# A nanobody at the C2 domain of RIM2

Our target was a C2 domain of human regulating synaptic membrane exocytosis protein 2, or RIM2: LSGQLSIKLWFDKVGHQLIVTILGAKDLPSREDGRPRNPYVKIYFLPDRSDKNKRRTKTVKKTLEPKWNQTFIYSPVHRREFRERMLEITLWDQARVREEESEFLGEILIELETALLDDEPHWY

Our starting binder was this nanobody: DVQLVESGGGLVQPGGSLRLSCAASGFTFSTSKMGWFRQAPGKEREFIGTISLRLGRTWYAVSEKGRFTISRDNSKNTLYLQMNSLRPEDTAVYYCARDIDRGDSDDRYYWGQGTLVTVSS

The two are predicted to dock like this:
Amino acid sequence: LSGQLSIKLWFDKVGHQLIVTILGAKDLPSREDGRPRNPYVKIYFLPDRSDKNKRRTKTVKKTLEPKWNQTFIYSPVHRREFRERMLEITLWDQARVREEESEFLGEILIELETALLDDEPHWY
Amino acid sequence: DVQLVESGGGLVQPGGSLRLSCAASGFTFSTSKMGWFRQAPGKEREFIGTISLRLGRTWYAVSEKGRFTISRDNSKNTLYLQMNSLRPEDTAVYYCARDIDRGDSDDRYYWGQGTLVTVSS
Repeated sequence: LSGQLSIKLWFDKVGHQLIVTILGAKDLPSREDGRPRNPYVKIYFLPDRSDKNKRRTKTVKKTLEPKWNQTFIYSPVHRREFRERMLEITLWDQARVREEESEFLGEILIELETALLDDEPHWY
Repeated sequence: DVQLVESGGGLVQPGGSLRLSCAASGFTFSTSKMGWFRQAPGKEREFIGTISLRLGRTWYAVSEKGRFTISRDNSKNTLYLQMNSLRPEDTAVYYCARDIDRGDSDDRYYWGQGTLVTVSS
């Protein structure tokens, strides 16, 4: 992804929480048949790829400019782990037929050590 | 059918190097999210790193700290893991993985059969 996904990040050091808000996306390409997409976002807080560490937005149907405005919390998180932790954020288009694979639309990897933890929207 | 076949494992001395390969077929490799994992005996499968679809940008678990390099060759449908400065604790079965998704609750990977790397003097 290049400037297409709007995210806010904040670290609550008193509460030991990493707060991730997935706001929306823009400029998504339509499917090959011209139909709009059914976008959703997955988040893993690496290096842990277990289901407890997974977060997922709801799917927004039939749009190329989804707005999720969903907030996810990882807790506990301590500042000393920032060098070792990374957010893997992936964008998918959910298939209309339940058993078909979603189409992968892109990825963003954010190292916590250098992340913009200012609780302001940024495009990635 | 999706197939991932790892190769290149073997016995290597501490401090040595080894290059693993993952031959892929049955899917569009160039647009698939790929990565490497490993599993030591009695432990859970551990994420090593991934390579982006753009220009080979890579991200690694911090524990690997510059010793491992992931690359891909789309013309050969092959993913690589170059491992340097190997240590006995790197002994594990190494897996190539393709990340897929099918909906809200269905996280899945296609896994290869793995290739064993043993680091011992």

Let's begin with the site. The target's strands presented aromatic and hydrophobic residues, including Tyr40, Tyr44, Leu46, Trp92 and Phe104. Among them lay the basic Lys42, Lys54 and Arg56 and the acidic Glu88 and Glu107. One target loop ran from Pro47 through Arg49 to Asp51, and another carried Glu99, Glu100 and Glu101. Numbering here runs sequentially along each chain, without an antibody scheme.

All the structures and binding effects that follow were predicted by computation, and none was measured. In each round, a script mutated the incumbent, meaning the best design so far. The model could not place the starting nanobody on the target with confidence, so we began without reliable contacts.

## Across the three CDR loops

Round 1 made Leu53→Trp in CDR2, and the mutation was predicted to be tolerated, with no real gain. Tryptophan offered a broader surface than leucine, but neither version had a dependable pose. The starting design remained the incumbent.

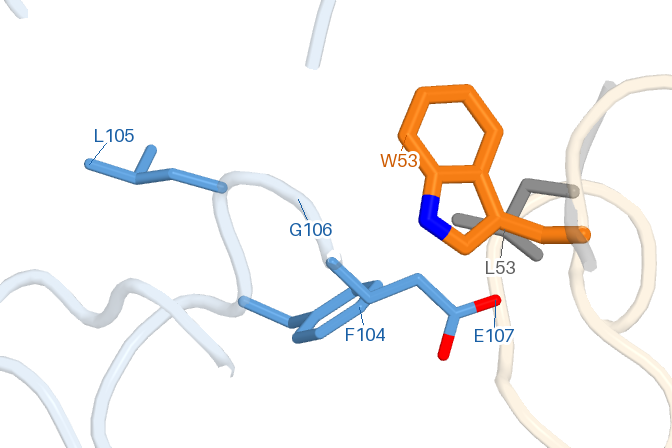
Leu53→Trp, with the old side chain in gray, the new one in orange, and target Phe104, Leu105, Gly106 and Glu107 in blue. These views use one predicted model apiece and draw its polar contacts as dashes; the text goes by what most predictions agree on, which may be fewer bonds.

In round 2, Gly103→Pro in CDR3 left the nanobody about as likely to bind, by the model. This exchanged the most flexible residue for the most constrained, yet the placement stayed uncertain, and glycine was retained.

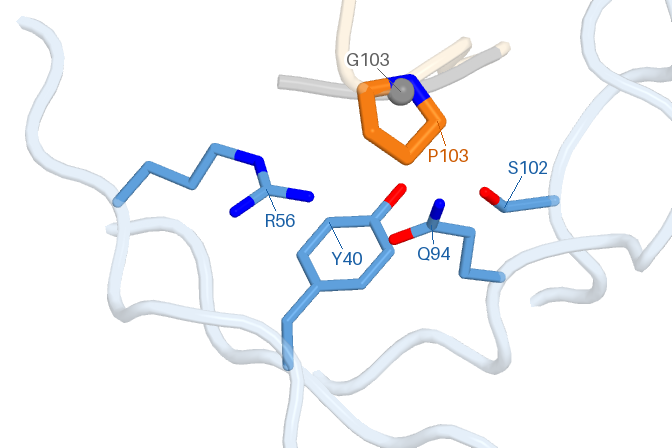
Gly103→Pro with target Tyr40, Arg56, Gln94 and Ser102.

Round 3 combined Asp99→Met/Asp101→Tyr/Gly103→Asp/Tyr109→Trp, a set predicted to be damaging. CDR3 became bulkier and less acidic, but without a trustworthy pose the loss could not be traced to any contact or any one mutation. The set was dropped.

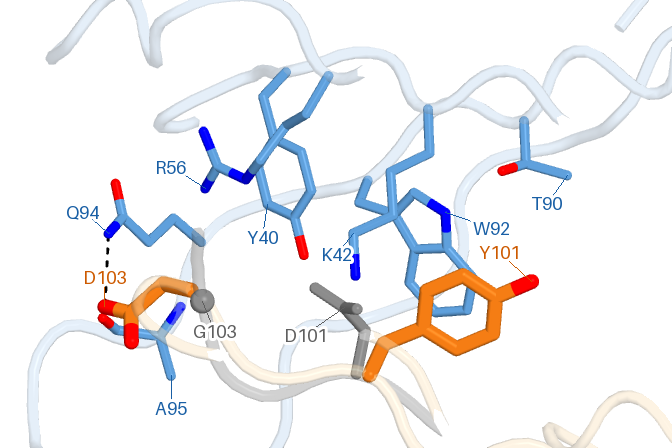
Asp101→Tyr/Gly103→Asp with target Tyr40, Lys42, Arg56, Thr90, Trp92, Gln94 and Ala95.

Thr31→Gly, in round 4, was predicted to be neutral. Removing this small CDR1 side chain gave the backbone more freedom, while the pose remained unresolved. The incumbent stood.

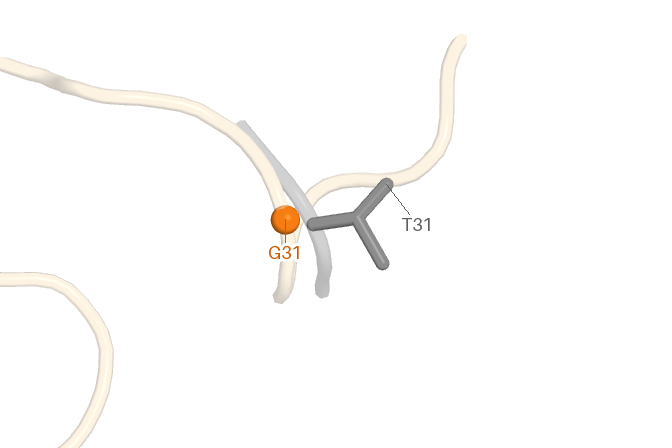
Thr31→Gly, with no target residue near enough to be drawn.

Round 5 tried Arg102→His in CDR3, and the model judged the variant less likely to bind. A long, positive side chain gave way to a shorter, mostly neutral ring. Reach or charge may have mattered, though there were no reliable contacts to check that against. Arginine stayed.

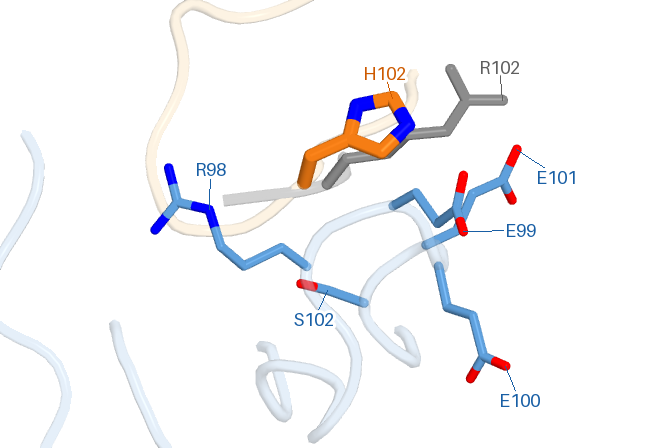
Arg102→His with target Arg98, Glu99, Glu100, Glu101 and Ser102.

Round 6 returned to CDR1 with Thr31→Glu, predicted to be tolerated without benefit. The pose was still uncertain, and threonine was kept. Since neither glycine nor an acid had made much difference, position 31 seemed undemanding in this background.

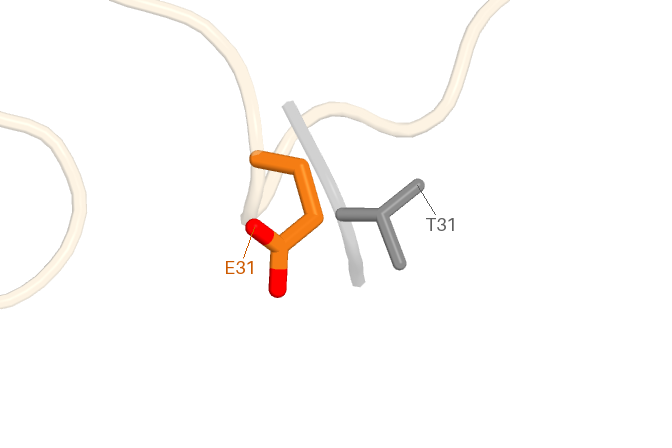
Thr31→Glu, with no target residue close enough to appear.

## The middle of CDR3

Gly103→Val came in round 7 and left predicted binding essentially unchanged. Like proline before it, the branched valine restricted the backbone without producing a convincing complex, and it was not carried forward.

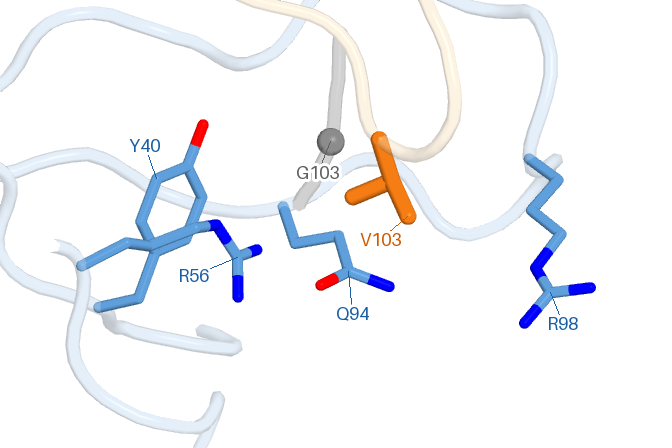
Gly103→Val with target Tyr40, Arg56, Gln94 and Arg98.

In round 8, Asp101→Ile was predicted to be damaging and was set aside. A short carboxylate became a branched hydrocarbon. We might infer that the position preferred a polar group, but neither design was placed well enough to identify a partner.

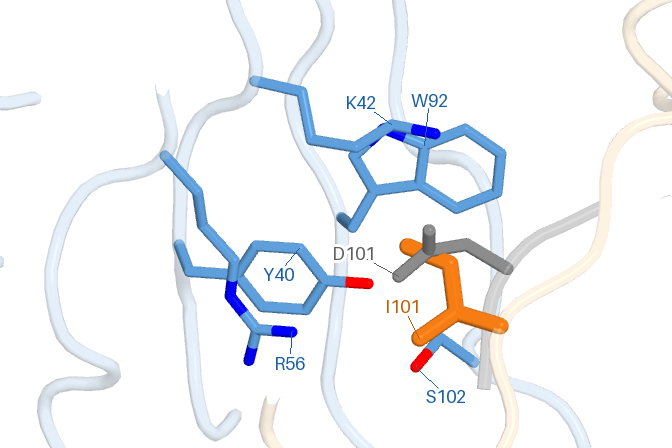
Asp101→Ile with target Tyr40, Lys42, Arg56, Trp92 and Ser102.

Round 9 made Asp104→Val, and the model rated it about level with the incumbent, which stayed. Trading an acid for a hydrophobic residue apparently cost less here than at position 101. With the pose unsettled, contacts could not tell us why.

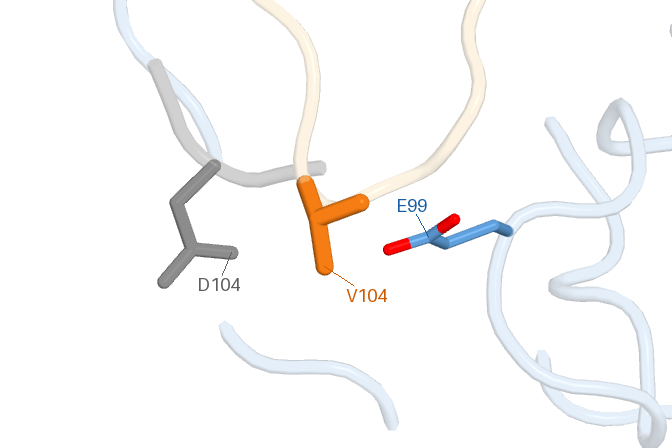
Asp104→Val with target Glu99, the old binder laid onto the new pose.

Round 10 brought Lys33→Thr/Ile100→Thr/Asp101→Asn/Asp107→Gly, and the result was less likely to bind, by the model. It removed a positive charge from CDR1, along with two acids and a hydrophobic side chain from CDR3. No credible pose emerged to separate their effects, and the variant was discarded.

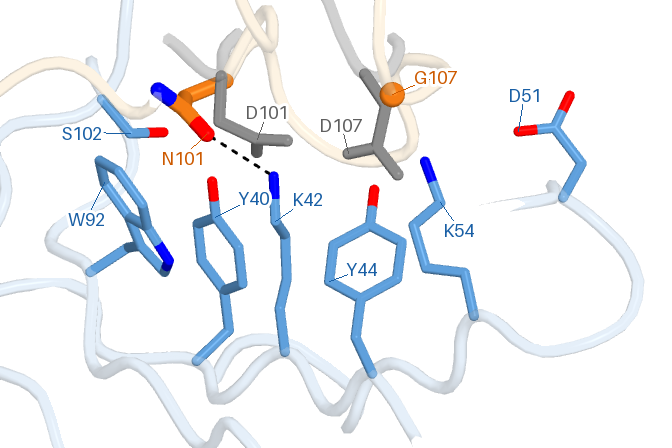
Asp101→Asn/Asp107→Gly with target Tyr40, Lys42, Tyr44, Asp51, Lys54, Trp92 and Ser102.

## CDR3 from its base outward

The mutations in round 11 were Asp99→Met/Asp101→Thr/Asp104→Tyr/Asp107→Tyr, together predicted to be damaging. Stripping four acids from CDR3 may have been a poor match for the site's basic residues, although the uncertain placement left that a guess. The incumbent held.

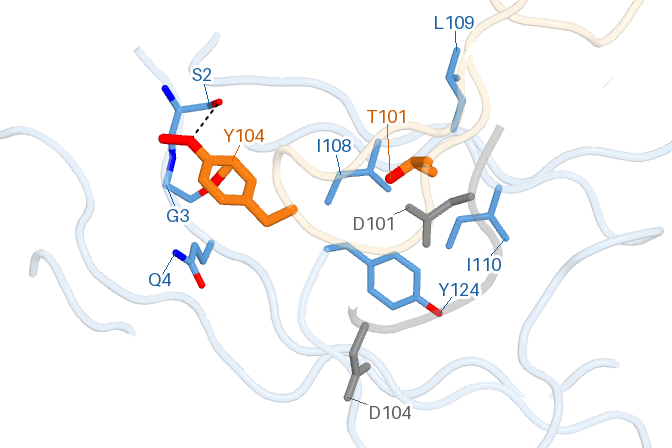
Asp101→Thr/Asp104→Tyr, the old binder laid onto the new pose, with target Ser2, Gly3, Gln4, Ile108, Leu109, Ile110 and Tyr124.

Round 12 tested Arg98→His, which the model found less likely to bind. An arginine at the base of CDR3 can support the loop or reach an acidic partner. Neither version gave a pose firm enough to distinguish those roles, and arginine was retained.

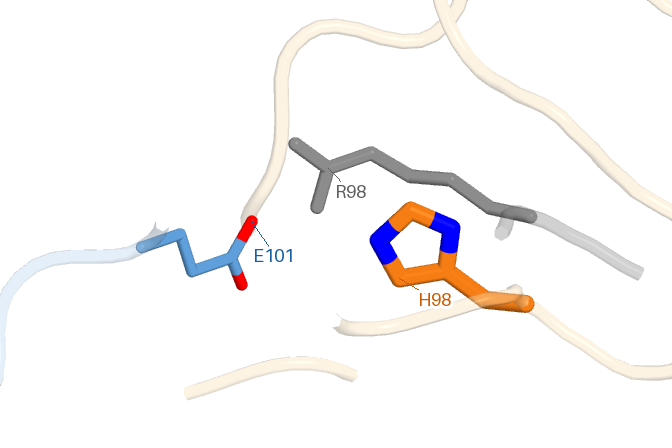
Arg98→His with target Glu101.

For round 13, Lys33→Thr/Asp101→Asn/Asp104→Leu/Asp107→Gly was predicted to be damaging. It shared three mutations with round 10 and likewise lacked dependable contacts to explain the loss. Our incumbent was still the starting sequence.

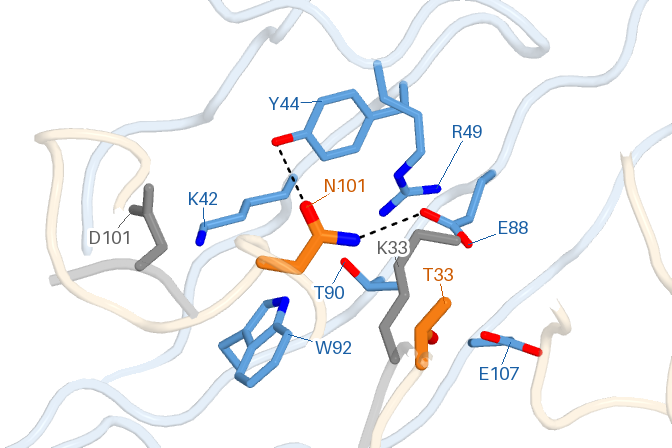
Lys33→Thr/Asp101→Asn, the old binder laid onto the new pose, with target Lys42, Tyr44, Arg49, Glu88, Thr90, Trp92 and Glu107.

Round 14 made Asp99→Glu, which was predicted to be strongly advantageous and gave us a new incumbent. With aspartate, the nanobody had no settled position. Now binder Glu99 formed salt bridges with target Lys42 and Arg49 and rested against target Trp92, although it also came near the like charge of target Glu88.

Notice how small the chemical change was: the same charge, on a side chain one methylene longer. The likely explanation was reach, with the longer acid able to engage both basic residues and anchor the loop.

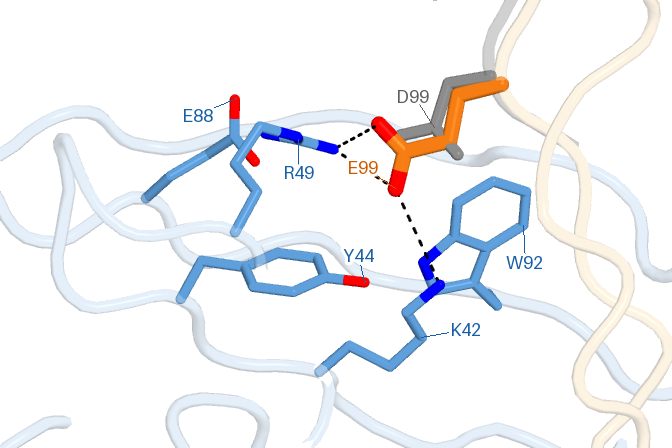
Asp99→Glu with target Lys42, Tyr44, Arg49, Glu88 and Trp92.

Round 15 added Lys33→Thr/Asp101→Asn/Gly103→Pro/Arg108→Ser, and this variant was more likely to bind, by the model. All four mutations were carried forward, and the pose shifted. In CDR1, Lys33 had formed salt bridges with target Glu88 and Glu107 and lain against Thr90 and Phe104, whereas Thr33 only grazed target Arg49.

In CDR3, Asn101 replaced the aspartate's salt bridge to target Lys42 with a hydrogen bond. It lost target Tyr40 but kept the contact with Trp92 and the backbone hydrogen bonding with Ser102. Binder Gly103 had offered only a backbone hydrogen bond to target Arg56, while the proline ring nestled against target Tyr40, Arg56 and Gln94. Binder Arg108 had no consistent partner, but Ser108 hydrogen-bonded to target Asp51 and Lys54.

Elsewhere, framework Phe37 met target Ser50, and framework Phe47 met target Pro47 and Asp48. Binder Trp59, Glu99 and Ile100 lost their packing against target Leu109, Trp92 and Glu101, respectively. No single mutation could take the credit. Three had already appeared in neutral or damaging variants, so their value may have depended on binder Glu99 or on this particular combination.

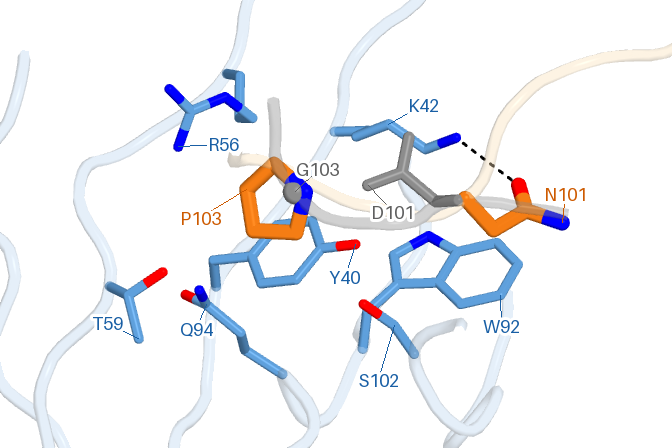
Asp101→Asn/Gly103→Pro with target Tyr40, Lys42, Arg56, Thr59, Trp92, Gln94 and Ser102.

## The CDR2 side of the interface

In round 16, Leu53→Trp was predicted to be advantageous and joined the incumbent. Leucine had made no lasting contact, whereas the larger indole reached target Phe104. Next door, binder Arg54 gained a salt bridge to target Glu88 and packing against Glu107, while approaching the like charge of target Arg49. Binder Glu99 lost its packing against target Tyr44.

Remember that this mutation had been neutral in round 1. The aromatic surface probably became useful only once the rest of the interface held it near a partner.

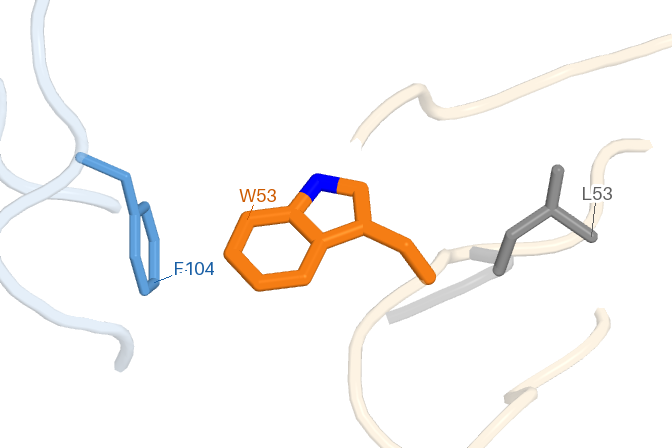
Leu53→Trp with target Phe104.

Round 17 tried Thr50→Trp, and the model found the variant far less likely to bind. Threonine had rested against target Arg49, and tryptophan touched both Arg49 and Leu46. Binder Glu99 and Tyr109 also gained packing against target Tyr44 and Arg49, respectively. However, framework Phe47 lost its contact with target Arg49, and binder Arg54 moved away from that arginine and lost its salt bridge to target Glu88. The large ring plausibly crowded its neighbours, and threonine stayed.

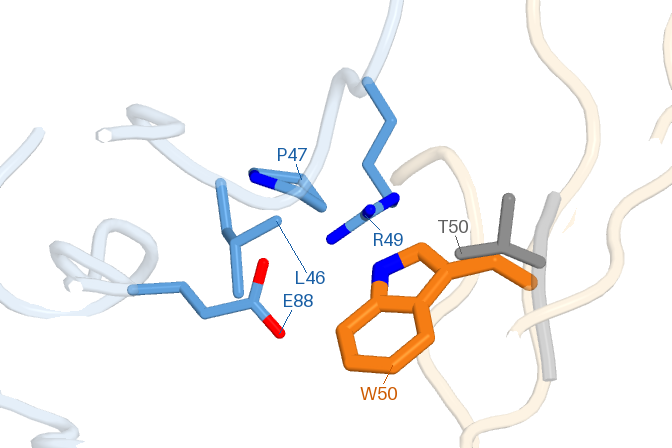
Thr50→Trp with target Leu46, Pro47, Arg49 and Glu88.

Round 18 combined Arg54→Phe/Glu99→Asp/Asn101→Asp/Ser108→Glu, predicted to be severely damaging. The model could no longer place the nanobody reliably, and the set was rejected. Phenylalanine could not replace the salt bridges from binder Arg54 to target Glu88 and Glu107. Asp99 shortened the acid that had reached target Lys42 and Arg49, Asp101 restored a charge where asparagine had bonded to Lys42, and Glu108 put an acid where serine had bonded to target Asp51 and Lys54. Round 14 made position 99 a natural suspect, but this variant did not isolate it.

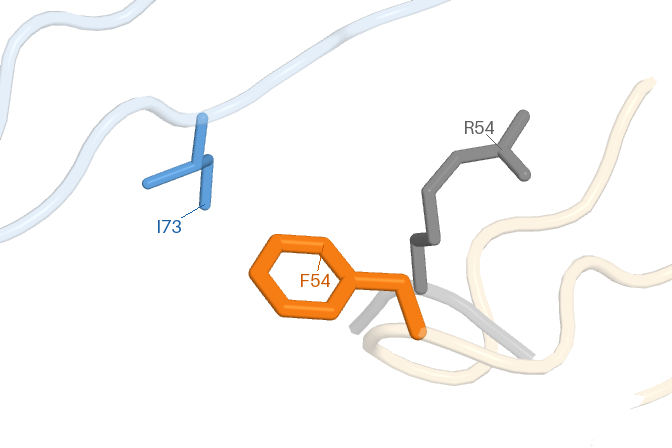
Arg54→Phe with target Ile73, the old binder laid onto the new pose.

Round 19 made Thr50→Tyr, which left the nanobody much less likely to bind, by the model, and was not kept. Where threonine had simply touched target Arg49, tyrosine also reached Leu46 and hydrogen-bonded to Arg49 and Glu88. Binder Asn101 gained contact with target Glu101, and binder Arg54 drew away from target Arg49. Yet framework Phe37 and Phe47 lost their packing against target Ser50 and Pro47, respectively. Both large rings at position 50 thus added local contacts while disturbing the framework's, which suggested that there was too little room for them.

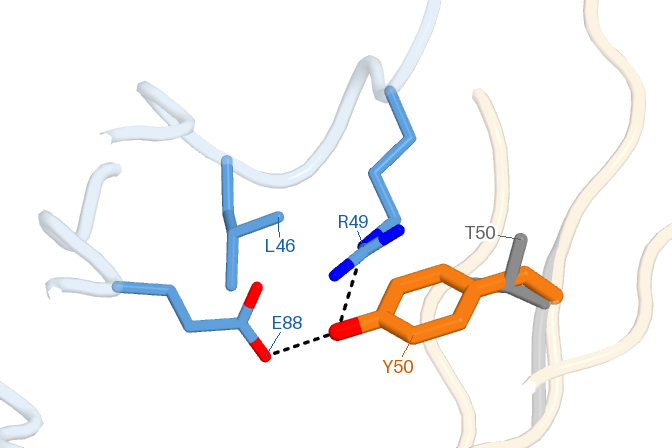
Thr50→Tyr with target Leu46, Arg49 and Glu88.

## The interface as a whole

The best design overall came from round 16. It carried Lys33→Thr/Leu53→Trp/Asp99→Glu/Asp101→Asn/Gly103→Pro/Arg108→Ser, had a confidently modelled interface, and was predicted to be far more likely to bind than the start.

Its sequence was: DVQLVESGGGLVQPGGSLRLSCAASGFTFSTSTMGWFRQAPGKEREFIGTISWRLGRTWYAVSEKGRFTISRDNSKNTLYLQMNSLRPEDTAVYYCAREINRPDSDDSYYWGQGTLVTVSS

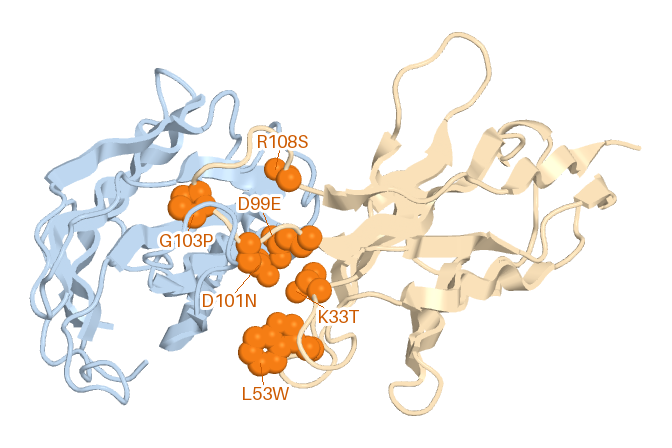
The whole final complex, with the target in pale blue, the binder in pale orange, and side chains that differ from the start as orange spheres.

So what did this target want from a binder? Most clearly, the predictions favored glutamate at binder position 99, long enough to pair with target Lys42 and Arg49, and then tryptophan at 53 to reach target Phe104. As a group, they favored threonine at 33, asparagine at 101 beside target Lys42 and Trp92, proline at 103 against target Tyr40, and serine at 108 for target Asp51 and Lys54.

The preferred model also matched the target's acids with arginines: binder Arg54 with Glu88 and Glu107, binder Arg57 with Glu107, and binder Arg98 with Glu101, while binder Arg102 lay along the acidic loop. The binder's aromatic Phe37, Phe47 and Trp59 covered the target stretch from Leu46 to Ser50, though they were never varied.

The predictions argued against shortening the acid at binder position 99 and, on weaker evidence from uncertain poses, against histidine at 98 or 102 and isoleucine at 101. At position 50, they favored keeping the small threonine and avoiding a large aromatic ring, even one that made more contacts of its own.